Biochemist: The target is a HicB-like antitoxin domain-containing protein from the Patescibacteria group: MVKQLILTTKIWKEGRWFVAYSPEFEVASQGKTKEEAEKNLKIAINLFLETAKKKGTLLQILKESGFIKEKNDWLMPSIIIFPFEVKV

The starting nanobody is: QVQLQESGGGLVQAGSSLRLACAATGSIIRIIRMGWYRQAPGKQRGMVAIIRSDGSTKYADSVKGRFTISRDNAKNTVYLQMNSLKPEDTATYYCHARALSADSPDGFSQDYWGQGTQVTVSS

In silico complex, binder last:
Amino acid sequence: MVKQLILTTKIWKEGRWFVAYSPEFEVASQGKTKEEAEKNLKIAINLFLETAKKKGTLLQILKESGFIKEKNDWLMPSIIIFPFEVKV
Amino acid sequence: QVQLQESGGGLVQAGSSLRLACAATGSIIRIIRMGWYRQAPGKQRGMVAIIRSDGSTKYADSVKGRFTISRDNAKNTVYLQMNSLKPEDTATYYCHARALSADSPDGFSQDYWGQGTQVTVSS
């Protein structure tokens, strides 16, 4: 059974809104502050996962998101963040 | 809210091509992904092609190599180029978008659907 997932969040500003995005589940939220957007994203993710659990699709969604099941845990895919110099 | 307007459907002979377009309008903060689903009579609506905000795509196996999804970000418009059409492609094609709207009461992304455009492929 899934106990805890490690998820990534990308937050940026669109006009006067902060947008928070979950790449794993392709769910987004907005808020007037970073904190509000993140709070709303967590609510949206919980609703998404509860729906998937009730439909019996949760495990397939996790696999399609790149998680790998190891015994009783789900290992997140590797995430690499690196600097890249761009000539403009 | 967000409105989706499809165009480009019609009746064609097998082996022909069609290009569908879908424009998204409204109080859009961000489009997460757009795509095309189709439904033939008596069948469930199924994914045909999706394009995400990062440009990545996904296709149903039945259309790989024949259909191409593309996007014009400046116009919030996606296109579906359908080549080598088969009678099995006959369906109502629905545009789908997952998007953040400035008018969203819940403060998170929602799914929007167009009214559908008919594609009929005769043998």

Where do they meet?

Structural biologist: On the target's strands, at W12, E14, W17, V19, Y21 and E26 through Q30, and at its helical residues N40, I43, A44 and L47. Numbering is sequential, even for the nanobody. Every structure and outcome here is predicted, and no binding has been measured.

Biochemist: Is S109L, in the binder's CDR3, worth making?

Structural biologist: Probably not; predicted binding falls sharply. S109 lies against target A28, hydrogen-bonding to its backbone through both main chain and side chain. With leucine, no reliable complex emerges, perhaps because it is too bulky here.

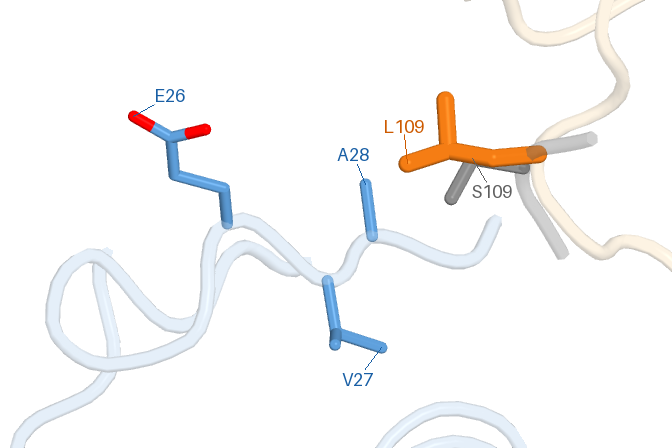
S109L near target E26, V27 and A28, with old side chains gray, new ones orange and target residues blue. Only one of the repeated predictions is pictured each time, with dashes for its possible hydrogen bonds; the text counts only contacts that most of the models share.

Biochemist: Should I32A in CDR1, with F108Y and S109R, be avoided?

Structural biologist: Yes, modelled binding drops steeply, leaving no trustworthy pose. Binder I32 normally rests on target Y21, E26 and A28, and binder F108 on S29, A44 and L47. Lost packing or added bulk could be responsible.

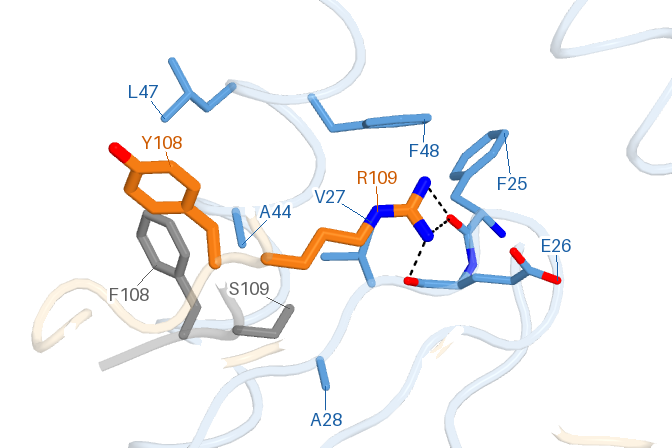
F108Y and S109R near target A28, A44 and L47.

Biochemist: Is I32F with G107Y favourable or unfavourable?

Structural biologist: Neither; the prediction looks neutral. F32 trades target E26 for W12 and V19, keeping Y21 and A28. Y107 retains glycine's backbone bond to target Q30 and leans on W17 and Q30. The extra contacts bring no net gain, so the starting design remains the current lead.

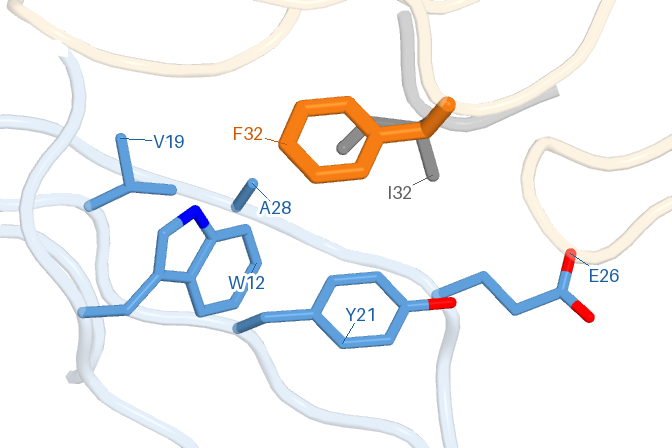
I32F among target W12, V19, Y21 and A28.

Biochemist: Is L100W, in CDR3, worth it?

Structural biologist: Probably not; a large loss is predicted, with no dependable pose. Binder L100 nestles against target V19, A28 and S29, where tryptophan probably cannot fit.

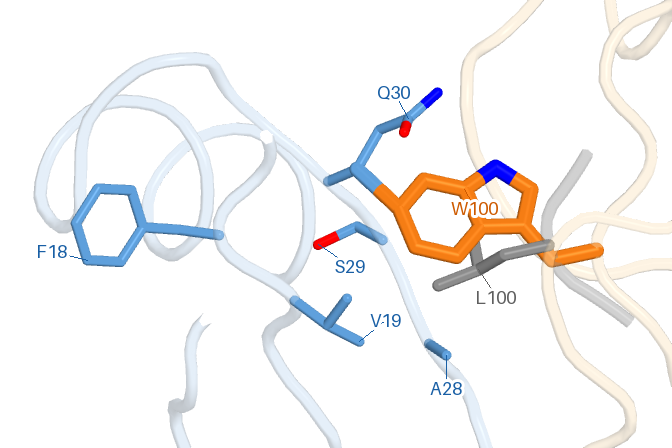
L100W near target V19, A28 and S29.

Biochemist: Should I29R, L100T and S109N together be avoided?

Structural biologist: Yes, expected binding plunges and the pose becomes uncertain. Binder I29 touches target E14, W17 and Q30. Both it and L100 become polar, plausibly sacrificing hydrophobic packing, though S109N may contribute too.

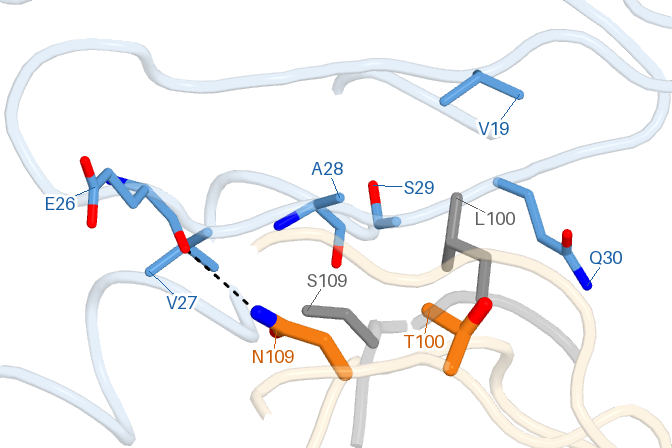
S109N and L100T near target V19, A28 and S29.

Biochemist: How do you rate R98Y, D106L and F108I, all in CDR3?

Structural biologist: Favourable in the prediction, so this becomes the current lead. Y98 lies against target V27, replacing arginine's hydrogen bond to the E26 backbone. L106 grazes target N40, whereas aspartate had no steady partner. I108 keeps A44 and exchanges S29 and L47 for N40. Hydrophobic side chains may suit this region, but no single change can take the credit.

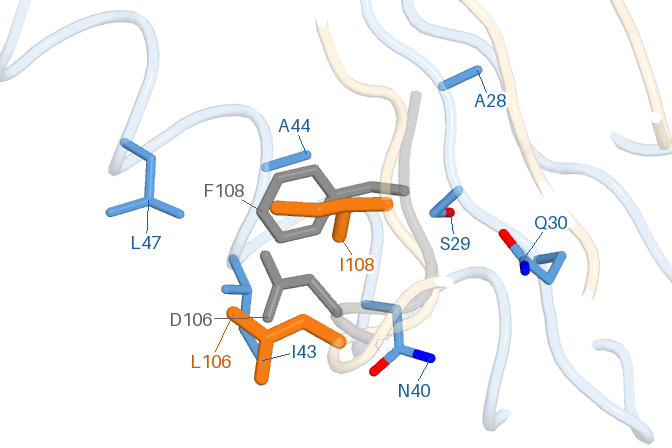
F108I and D106L near target N40, A44 and L47.

Biochemist: Is S101T with G107T worthwhile?

Structural biologist: Probably not; binding is predicted to fall. Both positions keep their backbone bonds to target Q30, and T107 adds packing and a hydrogen bond to N40. The contacts don't explain the loss.

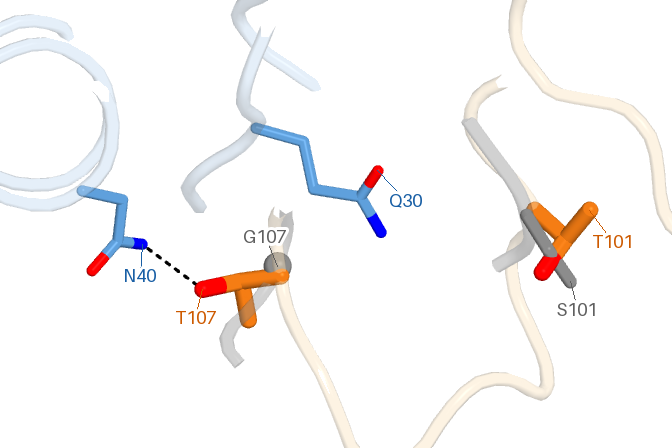
G107T and S101T near target Q30 and N40.

Biochemist: Should I avoid R33K in CDR1 with S101Q?

Structural biologist: Yes, computed binding drops. Binder R33 holds target E26 by a salt bridge and a hydrogen bond to its backbone, whereas lysine only brushes it. Q101 keeps the Q30 bond. The weaker hold on E26 may matter, despite a new salt bridge from binder D103 to target R16.

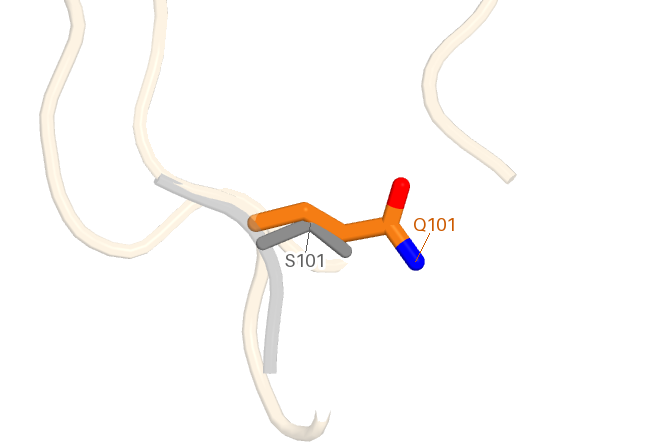
S101Q, with no target residue close enough to be drawn.

Biochemist: Are A102L, L106I and G107Y favourable together?

Structural biologist: Strongly unfavourable in the model, with no convincing complex. Binder A102 only skims target W17 and Q30, and L106 skims N40. Y107 was tolerated earlier, so the other changes or the altered loop context may be at fault.

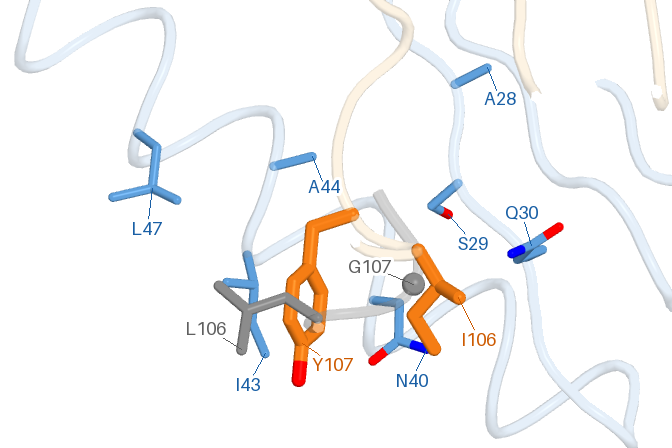
G107Y and L106I near target Q30, N40 and A44.

Biochemist: What about R52P in CDR2, with G107V and S109P? Worth it?

Structural biologist: Probably not; predicted binding collapses and the pose is unresolved. R52P removes a salt bridge to target E26. Proline also lacks the amide hydrogen that position 109 may need for pairing with target A28.

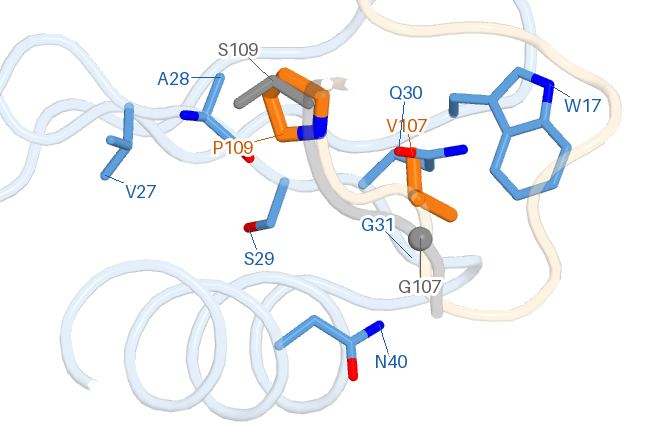
G107V and S109P near target A28, Q30 and N40, with the variant laid onto the earlier design's pose.

Biochemist: Should L106V with S109N be avoided?

Structural biologist: Yes, modelled binding drops heavily. Yet V106 still grazes target N40, and N109 keeps the A28 bonds while also touching V27. Crowding at 109 is possible, but the contacts show no clear cause.

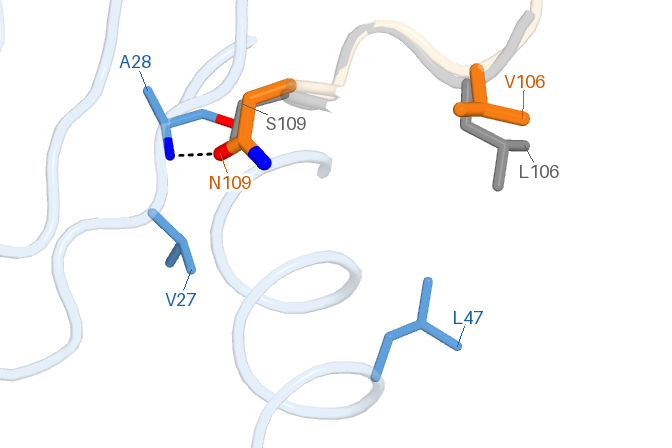
S109N and L106V near target V27, A28 and L47.

Biochemist: Is I29V with A102P favourable or unfavourable?

Structural biologist: Favourable, as predicted, and this step gives us a new current lead. V29 keeps target W17 but releases Q30, while P102 skims both, as alanine did. Binder L106 gains a backbone hydrogen bond to target N40, and I108 shifts from N40 to I43. Proline might steady the loop, though neither change is isolated.

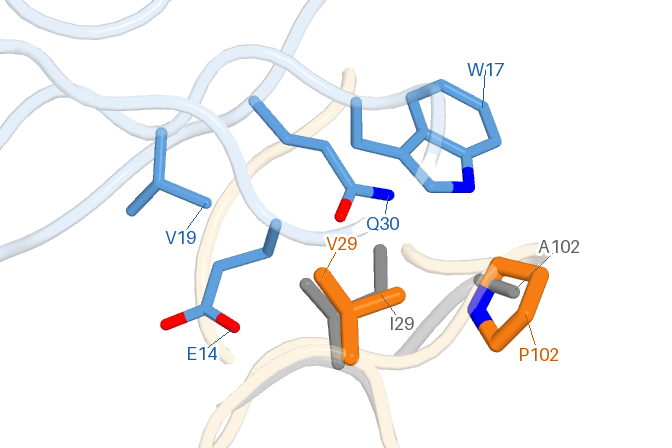
I29V and A102P near target E14, W17 and Q30.

Biochemist: Is Y98K with S109A worth making?

Structural biologist: Not for binding; little difference is expected, so the current lead stays. K98 gives up target V27 and only brushes E26. A109 loses the hydroxyl's hydrogen bond but keeps its backbone pairing with target A28. That hydroxyl may be dispensable, or the changes may offset each other.

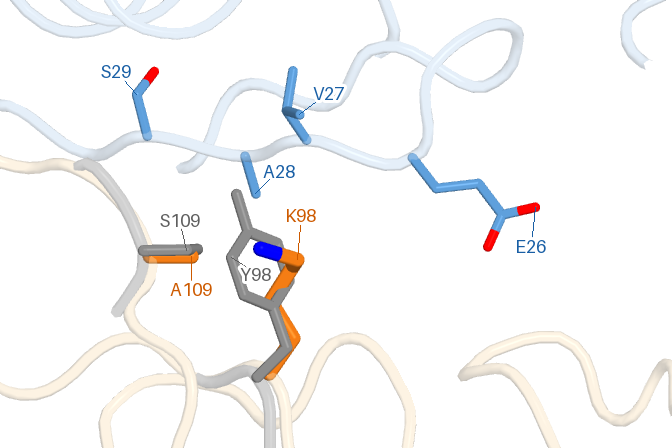
S109A and Y98K near target E26, V27 and A28.

Biochemist: Should V29Y, P102L and I108W be avoided?

Structural biologist: Yes, predicted binding falls steeply, with no credible pose. All three add bulk: positions 29 and 102 beside target W17, and 108 against I43 and A44. Overcrowding is plausible, but its source is unclear.

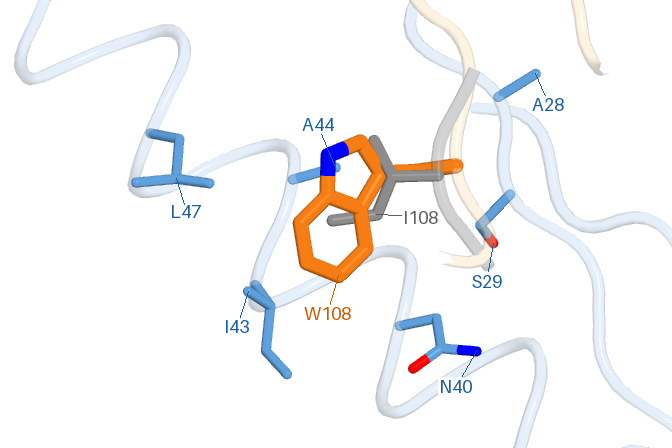
I108W near target N40, I43 and A44.

Biochemist: How do you rate L106I with S109L?

Structural biologist: Very unfavourable in the prediction, and the binder's placement is uncertain. Position 106 had been bonding to target N40, and 109 to A28. S109L alone caused a similar loss earlier, so it may suffice here.

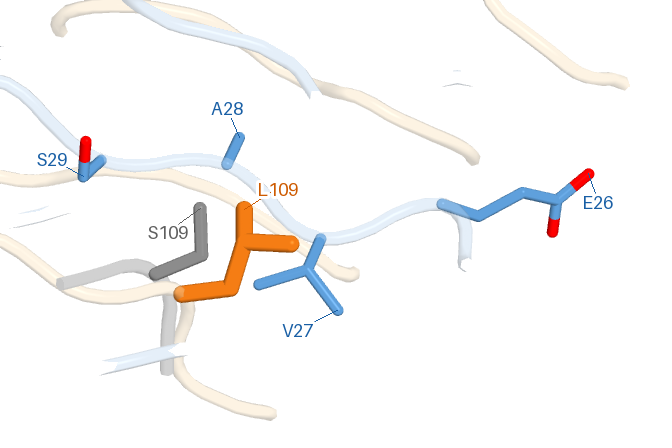
S109L near target V27, A28 and S29.

Biochemist: Is S109G worth it?

Structural biologist: Probably, yes. A gain is predicted, making it the current lead. Glycine keeps only the backbone pairing with target A28, and binder Y98 now hydrogen-bonds to A28's backbone, perhaps using the vacated space. Binder I108 returns from I43 to N40, and R33 loses its salt bridge to E26.

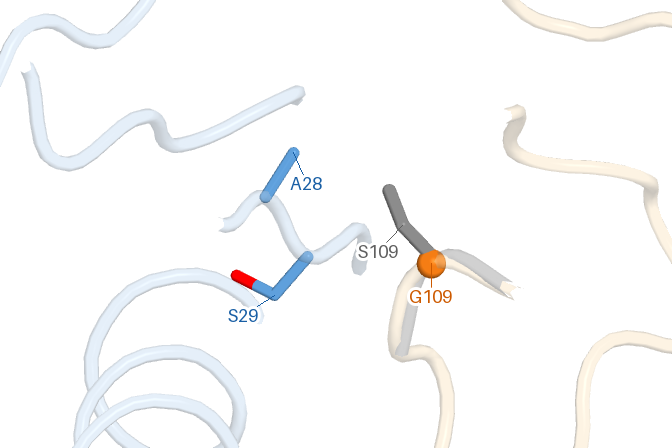
S109G beside target A28 and S29.

Biochemist: Which design comes out best overall?

Structural biologist: That one, carrying I29V, R98Y, A102P, D106L, F108I and S109G. Its modelled interface is confident, and it is predicted to bind far better than the start: QVQLQESGGGLVQAGSSLRLACAATGSIVRIIRMGWYRQAPGKQRGMVAIIRSDGSTKYADSVKGRFTISRDNAKNTVYLQMNSLKPEDTATYYCHAYALSPDSPLGIGQDYWGQGTQVTVSS

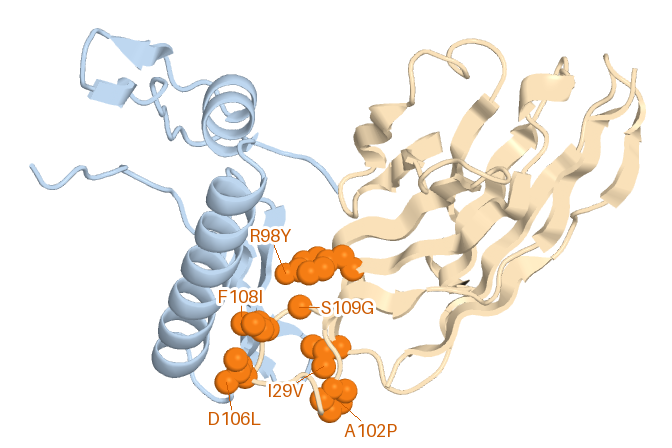
The final complex, with the target pale blue, the binder pale orange and side chains that differ from the start as orange spheres.

Biochemist: So what does this target want?

Structural biologist: The predictions favour a CDR3 that pairs with its strand through the backbone: binder 101 and 107 with target Q30, and 109 with A28. Glycine does best at 109, and every variant with something larger than serine there fares far worse.

Around that pairing, they favour moderate hydrophobic side chains: binder V29 against target W17, I32 against Y21 and A28, L100 over V19, and I108 against N40 and A44. Binder Y98 covers target V27, L106's backbone holds N40, and P102 suits the loop, although these were only introduced in combinations. The best design also keeps arginines facing the target's glutamates, R30 at E14, and R33 and R52 at E26.

Above all, the predictions argue against bulk at 109 and tryptophan at 100, and against assuming that more contacts mean tighter binding.